Our target was an Hsp20/alpha crystallin family protein, one of the small heat shock proteins, from a Candidatus Lokiarchaeota archaeon. The site was a set of beta strands and their adjoining loops.

The target sequence: MSELLEEEKSSEKELEKDKPSKLIAYPQICAMENEDGTGFDIEFQLPGVDKDTIKLKMDDEYIYITGETDTVKYAGFYNLCCPVEPKKAKTSYKEGLLKIHVPYKEIEMHTIDVKIE

The starting design, a 64-residue minibinder: NPRERERYARQPGLIVETDENDKEDKVLGIIEAEYFDKDGNLLKEEYYLFYLKDGEIRFRKIDQ

This is the structural model for those sequences.
């Protein structure tokens, strides 16, 4: 049977050809001050994301994350209420849940004596 | 003390139907971020624009 004799099928095949390759998603995010009030525990729900695709960027105010499954590209953003110390962040990823522990930034005091007149 | 005001935060997830190969600038959605004190009272809501610009996913805070 030659390829020249093949007939095109109805609209069902056309619909499957037009499906997007990956959807874009925003992950569910939860954050909680830790029990002793020294920082935050932050959780990103990334179901099905391969750990090796996760990119995590932090400064003292923001967290930005991306990660992918075969069908979804996640991108998430979290604005921290209080300055943190990203260099001390600790992370773990298990079963689609990324956990981040990050302490607050220490307050630096640069004081001078002020004369009372 | 800011460290003691906000104890909890949450942002619901969302899914956008977008072909990842379509790199045109566009809005993907609006993110509502809710912040609570230790007693569960809502302290503030912030809104972020979730969008594509120059082929990159970006976020921008929306005032009001």
């Amino acid at each position: 049977m030659s390829e020249l004799l093949e007939e095109e099928k109805s609209s069902e095949k056309e619909l499957e050809k037009d499906k997007p390759s990956k959807l874009i998603a925003y992950p569910q995010i939860c954050a909680m001050e830790n029990e002793d009030g020294t920082g935050f525990d932050i959780e990103f729900q990334l179901p099905g994301v391969d750990k090796d695709t996760i990119k995590l960027k932090m400064d003292d105010e923001y967290i930005y994350i991306t990660g992918e499954t075969d069908t979804v590209k996640y991108a998430g953003f979290y604005n921290l209420c209080c300055p943190v110390e990203p260099k001390k962040a600790k992370t773990s990823y298990k079963e689609g849940l990324l956990k981040i522990h990050v302490p607050y930034k220490e307050i630096e005091m640069h004081t001078i004596d002020v004369k009372i007149e | 003390n800011p460290r003691e005001r906000e104890r909890y935060a949450r942002q619901p997830g969302l899914i956008v139907e977008t072909d990842e190969n379509d790199k045109e600038d566009k809005v993907l959605g609006i993110i509502e971020a809710e912040y609570f004190d230790k007693d569960g009272n809502l302290l503030k809501e912030e809104y972020y624009l979730f969008y594509l610009k120059d082929g990159e996913i970006r976020f921008r805070k929306i005032d009001q």

At the outset, the binder's first two strands paired with the target's backbone between Ile24 and Glu33, while its later strands lay against target residues including Ile24, Tyr26 and Phe77. All structures and outcomes here came from computation, not experiment. Each round began from the best design so far, which we'll call the parent.

## Round 1: Y8W/P12A

We began with binder Tyr8, which rested on target Met32, and Pro12, a loop residue skimming target Tyr26 through Gln28. Y8W/P12A yielded a far looser predicted binder, which could not be placed reliably on the target. Tryptophan may have been too bulky, or the loop may have needed proline's stiffness.

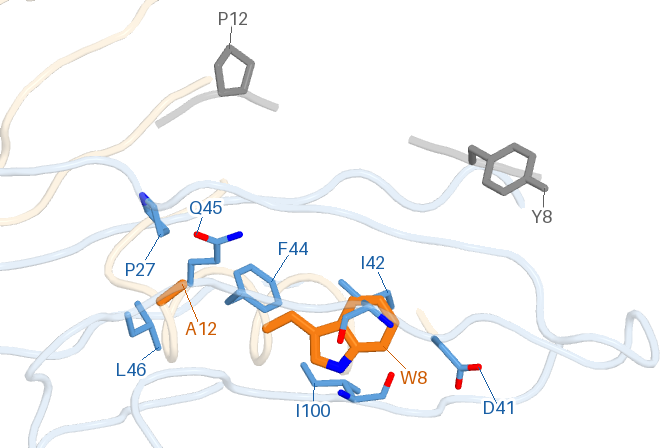
Y8W/P12A laid onto the parent's pose, with old side chains gray, new ones orange, and target residues, including Pro27 and Phe44, blue. In every panel, a dashed line is a polar contact in that particular model; the description keeps to bonds found in a majority of the models.

## Round 2: E6Q

Next came E6Q, at a binder loop glutamate lying against target Cys81. This variant was predicted to bind about as strongly as the parent, which we kept. Glutamine only grazed target Glu33 and Glu35, suggesting that glutamate's charge and contact had contributed little.

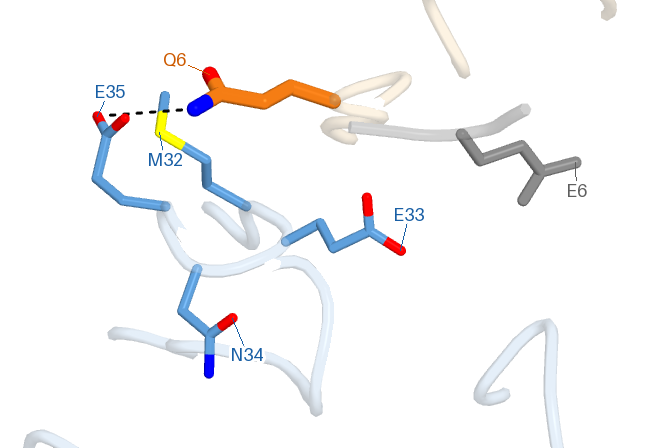
E6Q near target Met32 through Glu35, with the parent laid onto the new pose.

## Round 3: R7Y/Q11Y

In the binder's first strand, Arg7 made a backbone hydrogen bond and a salt bridge with target Glu33, while Gln11 paired with target Ile29 and hydrogen-bonded to Tyr26. With R7Y/Q11Y in place, predicted binding fell sharply. No dependable complex emerged, and this round alone could not tell us which tyrosine was responsible.

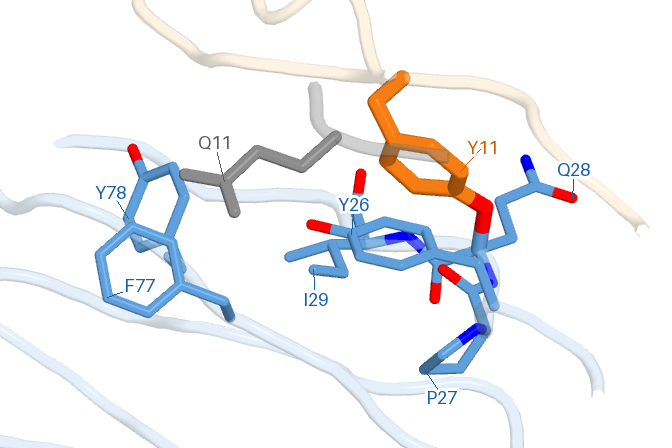
Q11Y among target Tyr26, Ile29, Phe77 and Tyr78.

## Round 4: I15F/Y48D

Binder Ile15, in strand two, touched target Leu23; binder Tyr48, in strand four, leaned on target Phe77 and hydrogen-bonded to Asn79. I15F/Y48D was computed to be strongly affinity-lowering, and its placement was uncertain. A short, charged aspartate would be a poor substitute for a ring against Phe77, though crowding at position 15 may also have mattered.

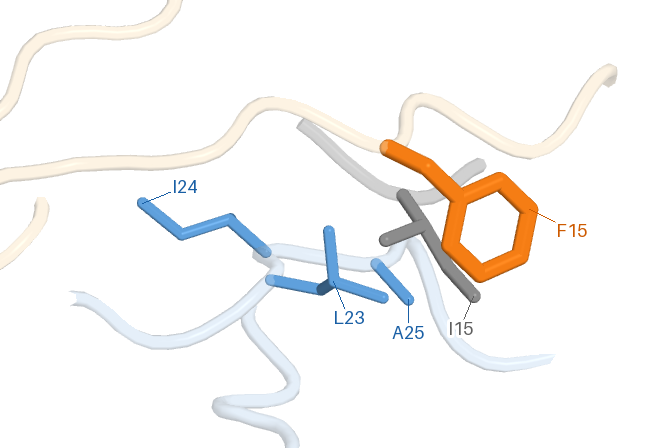
I15F beside target Leu23, Ile24 and Ala25.

## Round 5: E46N/I57W

Binder Glu46, in strand four, only brushed target Asn79, whereas Ile57, in strand five, nestled against target Ile24 and Ala75. The prediction classed E46N/I57W as severely affinity-reducing. There was no trustworthy complex to inspect, but tryptophan plausibly overfilled the isoleucine's space.

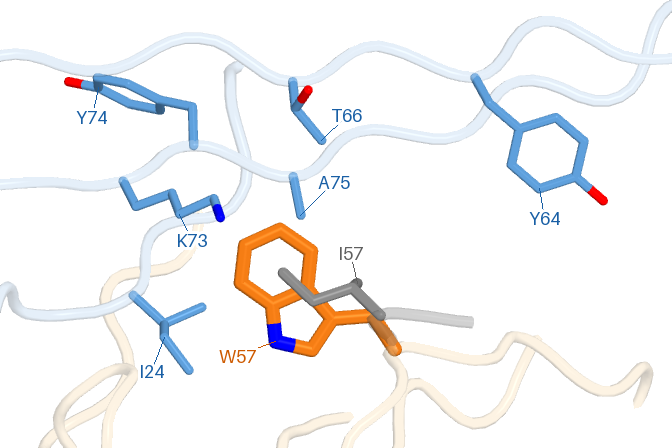
I57W with target Ile24, Tyr64, Lys73 and Ala75.

## Round 6: L14V/F59G

The binder's second-strand Leu14 paired with the backbone of target Tyr26. Its fifth-strand Phe59 covered target Tyr26, Tyr64 and Ala75 through Phe77. L14V/F59G gave a much looser modelled binder, with no clear docking position. Stripping the ring from that hydrophobic patch was the likelier cause, although the two mutations were never separated.

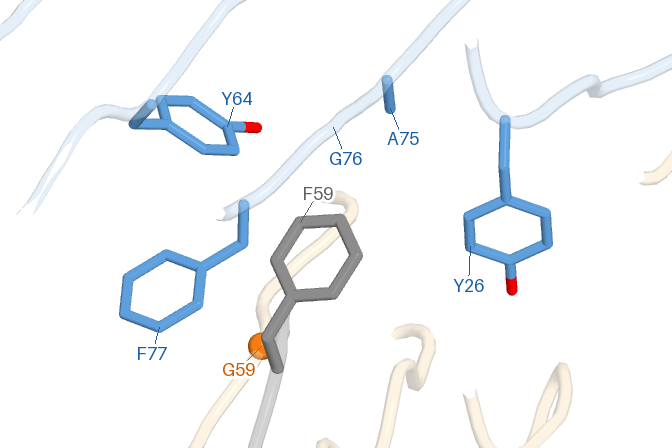
F59G facing target Tyr26, Tyr64 and Ala75 through Phe77.

## Round 7: Q11D

Q11D changed only the binder glutamine that reached target Tyr26 and Ile29. The variant was predicted to bind more weakly than the parent, and its bound arrangement was unresolved. Aspartate is shorter, charged and lacks a side-chain hydrogen-bond donor, any of which might suit this partly hydrophobic spot badly.

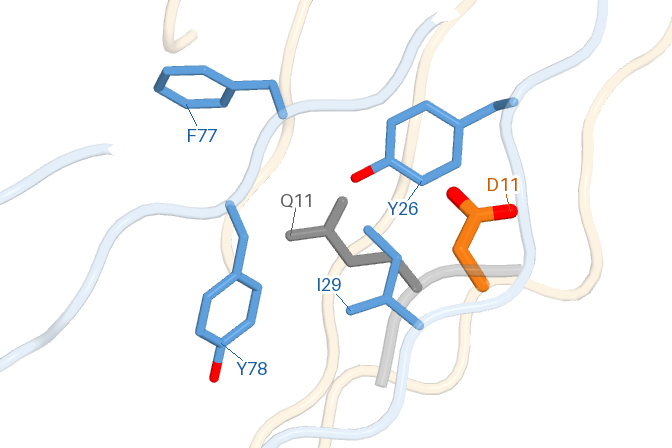
Q11D near target Tyr26, Ile29, Phe77 and Tyr78.

## Round 8: G13L

Binder Gly13 sat in a loop at the fringe of target Tyr26 through Gln28. With G13L, computed binding fell. Leucine found no firm contact. Binder Ile57 gained target Lys73, but binder Arg7 lost its salt bridge and Phe50 lost touch with target Ala25. Perhaps the loop needed glycine's backbone freedom to position the neighbouring strands.

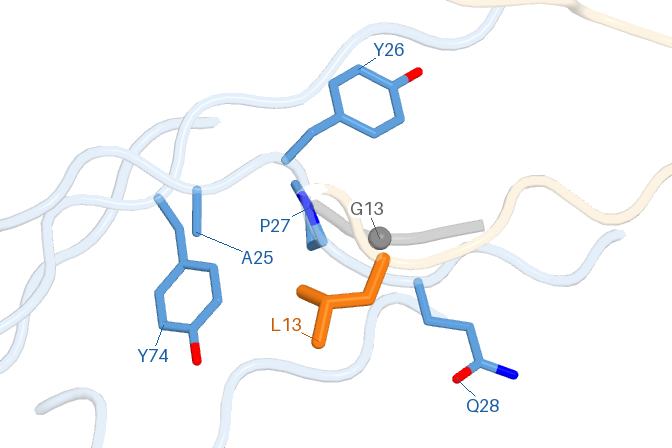
G13L beside target Ala25 through Gln28 and Tyr74.

## Round 9: L14F/E20V

Binder Leu14 held target Tyr26 through its backbone, and binder Glu20, in a loop, touched target Lys22 while sitting near the like-charged Glu68. L14F/E20V was predicted to be affinity-enhancing and became the parent.

Phe14 kept the backbone bond and added packing against Tyr26. Val20 formed a backbone hydrogen bond with target Lys22 and settled among Lys22, Ile24 and Lys73. Nearby, binder Asp19 and Asn21 gained hydrogen bonds to target Ser21 and Pro20, respectively. Aromatic packing, relief of repulsion and longer backbone pairing could all have helped, so neither mutation gets sole credit.

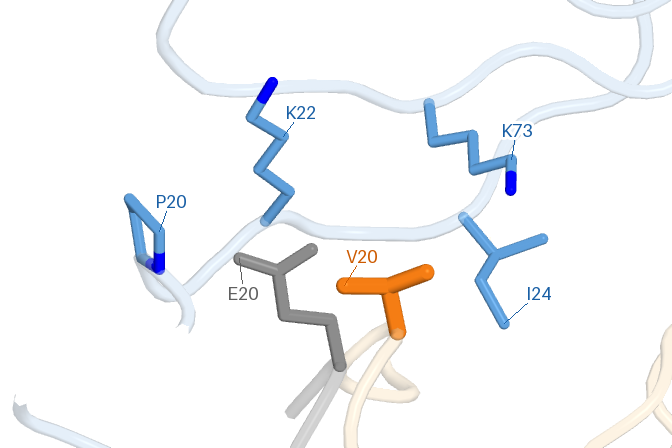
E20V with target Pro20, Lys22, Ile24 and Lys73, the earlier binder laid onto the new pose.

## Round 10: E6S/L28A

Binder Glu6 lay against target Cys81, and Leu28, in strand three, against target Ile24. The mutant E6S/L28A was classed as affinity-reducing in the prediction. Serine merely brushed target Phe40, and alanine made no lasting contact. Since position 6 had tolerated glutamine, the lost packing on Ile24 was the more plausible cause.

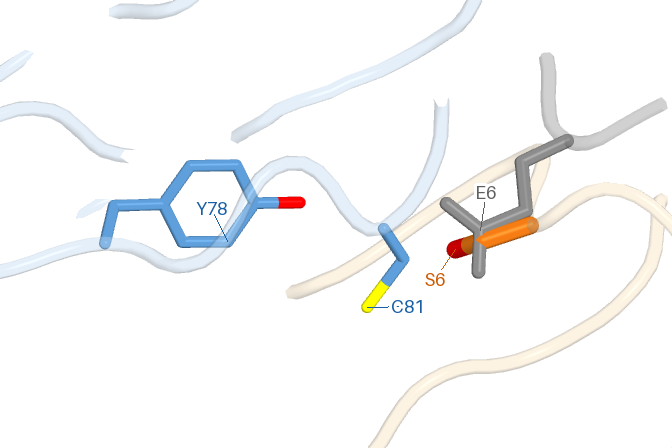
E6S near target Tyr78 and Cys81.

## Round 11: R7N/F50L

Binder Arg7 lay along target Glu33, while Phe50, in strand four, spanned target Ile24 and Tyr26. R7N/F50L yielded a looser predicted binder. Asn7 retained only the backbone bond, and Leu50 no longer held the target steadily. Leucine apparently lacked the ring's reach, though asparagine may have shared the blame.

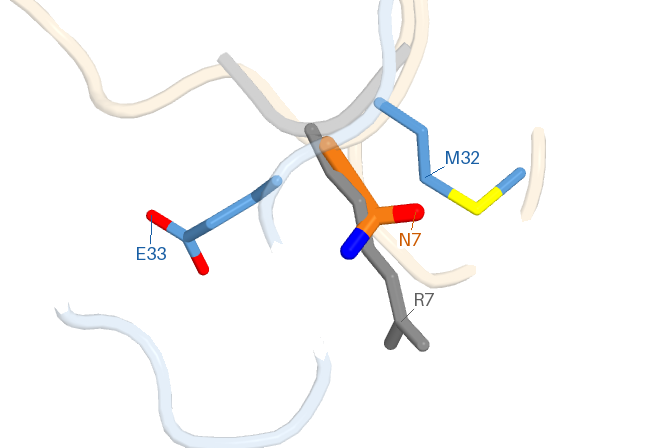
R7N alongside target Met32 and Glu33.

## Round 12: R7Y/A9S

R7Y/A9S altered two first-strand binder residues: Arg7, paired with target Glu33, and Ala9, paired with target Ala31 and touching Tyr78. This design was predicted to bind more strongly than the parent, and both mutations were carried forward.

Both backbone bonds survived, and Ser9 added a hydrogen bond to Tyr78, a possible source of the gain. Tyrosine's acceptability at position 7 here also pointed toward Q11Y as the trouble in round 3.

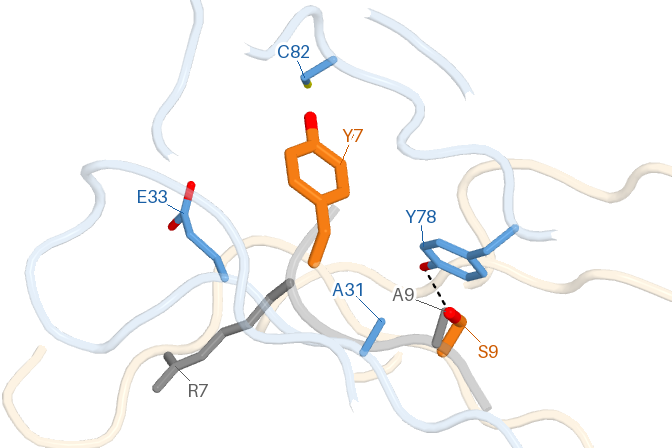
R7Y/A9S with target Ala31, Glu33, Tyr78 and Cys82.

## Round 13: L52F

Binder Leu52, in strand four, scarcely reached target Ile24. With L52F in place, modelled binding dropped. Phenylalanine did press against Ile24, so the contacts did not explain the result; an added contact was no guarantee of improvement.

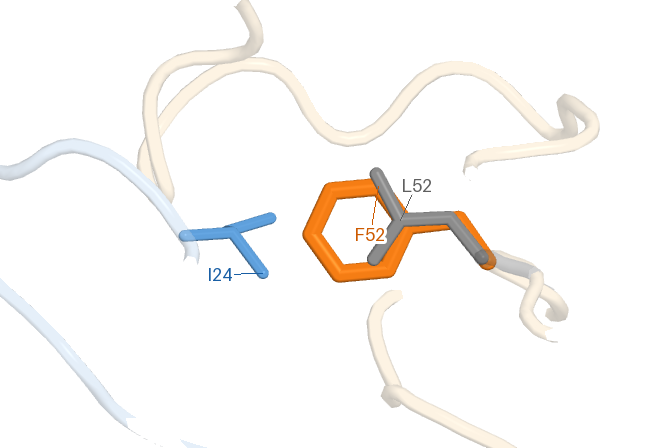
L52F beside target Ile24, with the parent laid onto the new pose.

## Round 14: Q11K

Binder Gln11 still hydrogen-bonded to target Tyr26 and rested against Ile29. Q11K was computed to lower affinity greatly. Lysine preserved the backbone pairing but lost both of those contacts, and binder Phe50 slipped off target Ile24. With either charge faring poorly here, the site seemed to prefer a neutral amide of glutamine's length.

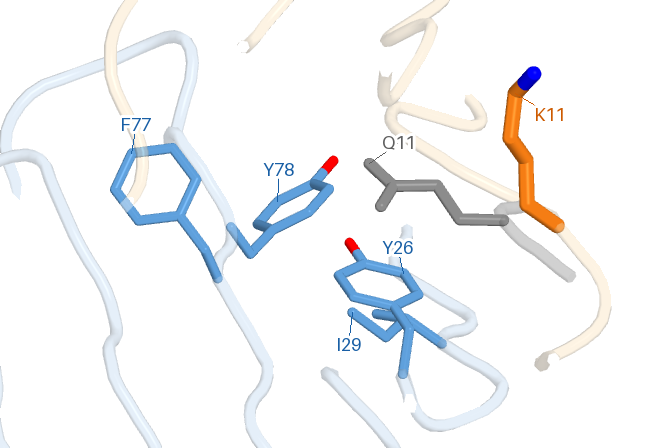
Q11K among target Tyr26, Ile29, Phe77 and Tyr78.

## Round 15: F14H

Binder Phe14 engaged target Tyr26 through both backbone and ring. The prediction for F14H was strongly affinity-reducing. Histidine made the same kinds of contact, which left the drop unexplained. One possibility is that its smaller, more polar ring cost more to bury.

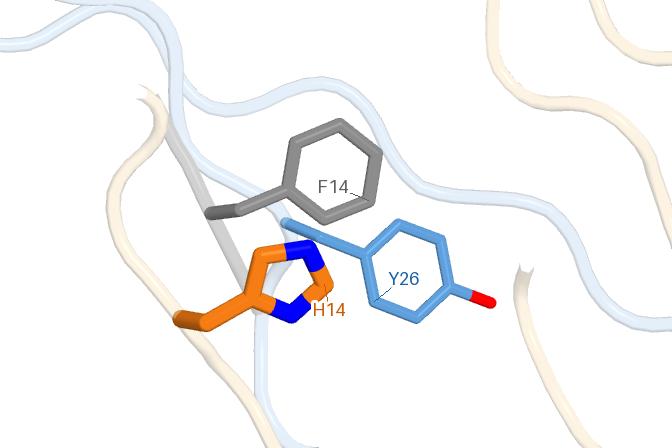
F14H against target Tyr26.

## Round 16: E6P

In this parent, binder Glu6 sat against target Glu33, bringing two negative charges together. E6P yielded a tighter predicted binder, our new parent.

Pro6 tucked against target Phe40 and Cys81, while binder Arg5 gained contacts with target Phe40 and Cys82 and a hydrogen bond to Tyr104. Removing the charge had not helped in the earlier glutamine and serine variants, although those had different parents. Proline's rigid, nonpolar ring probably offered something more by seating the loop.

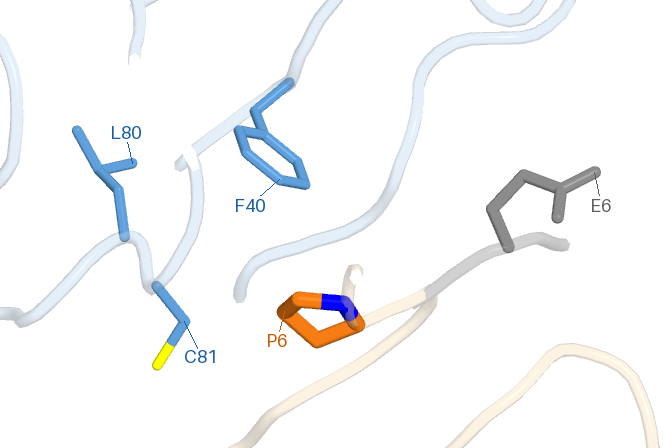
E6P with target Phe40, Leu80 and Cys81, the earlier binder laid onto the new pose.

## Round 17: R58L/F59Y

R58L/F59Y changed the binder's fifth strand, where Arg58 had no stable partner on the target and Phe59 covered the patch around target Tyr64 and Phe77. The variant was predicted to bind about as well as the parent, which stayed. Leu58 remained uninvolved. Tyr59 hydrogen-bonded to the backbone of target Ala75 and Gly76 but gave up packing on Tyr26 and Ala75, so gains and losses may have cancelled.

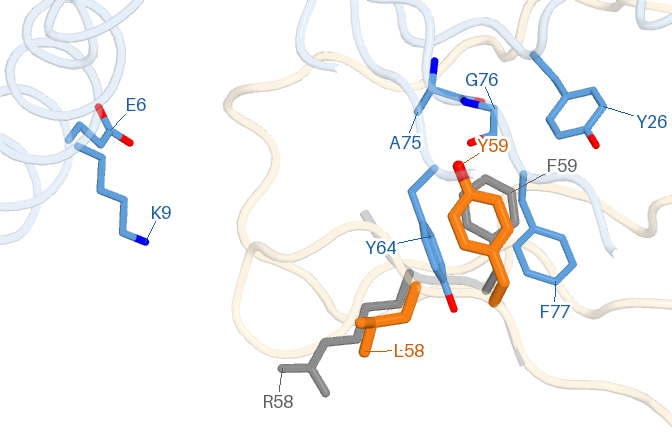
R58L/F59Y with target residues including Tyr26, Tyr64 and Ala75 through Phe77.

## What this target asked of a binder

The best design came from round 16. It carried E6P/R7Y/A9S/L14F/E20V and, with a confidently modelled interface, was predicted to bind far better than the start.

Its sequence: NPRERPYYSRQPGFIVETDVNDKEDKVLGIIEAEYFDKDGNLLKEEYYLFYLKDGEIRFRKIDQ

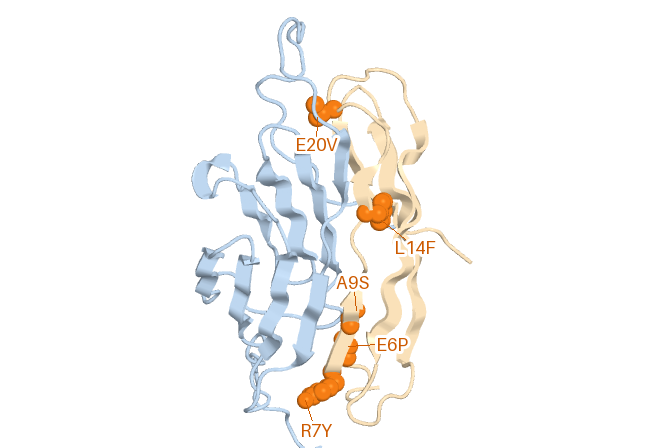
The whole final complex, with the target pale blue, the binder pale orange, and side chains that differ from the start as orange spheres.

So what should we take away? The predictions favored extended backbone pairing along target Lys22 through Glu33, carried by binder positions 7, 9, 11, 14, 16, 18 and 20. Along that stretch they preferred glutamine at 11 and phenylalanine at 14, both addressing target Tyr26. Valine at 20, serine at 9 and tyrosine at 7 were favored too, though only as members of pairs. Just before the first strand, they preferred proline at 6, against target Phe40 and Cys81.

They also favored keeping hydrophobic cover over target Ile24, Tyr26, Ala75 and Phe77, supplied by binder Leu28, Tyr48, Phe50, Ile57 and an aromatic ring at 59, although that evidence came from double mutations. The things to avoid, by these predictions, were shrinking that cover, adding bulk at binder position 52 and probably 57, putting a charge at 11 or histidine at 14, and replacing the loop's Gly13 with leucine.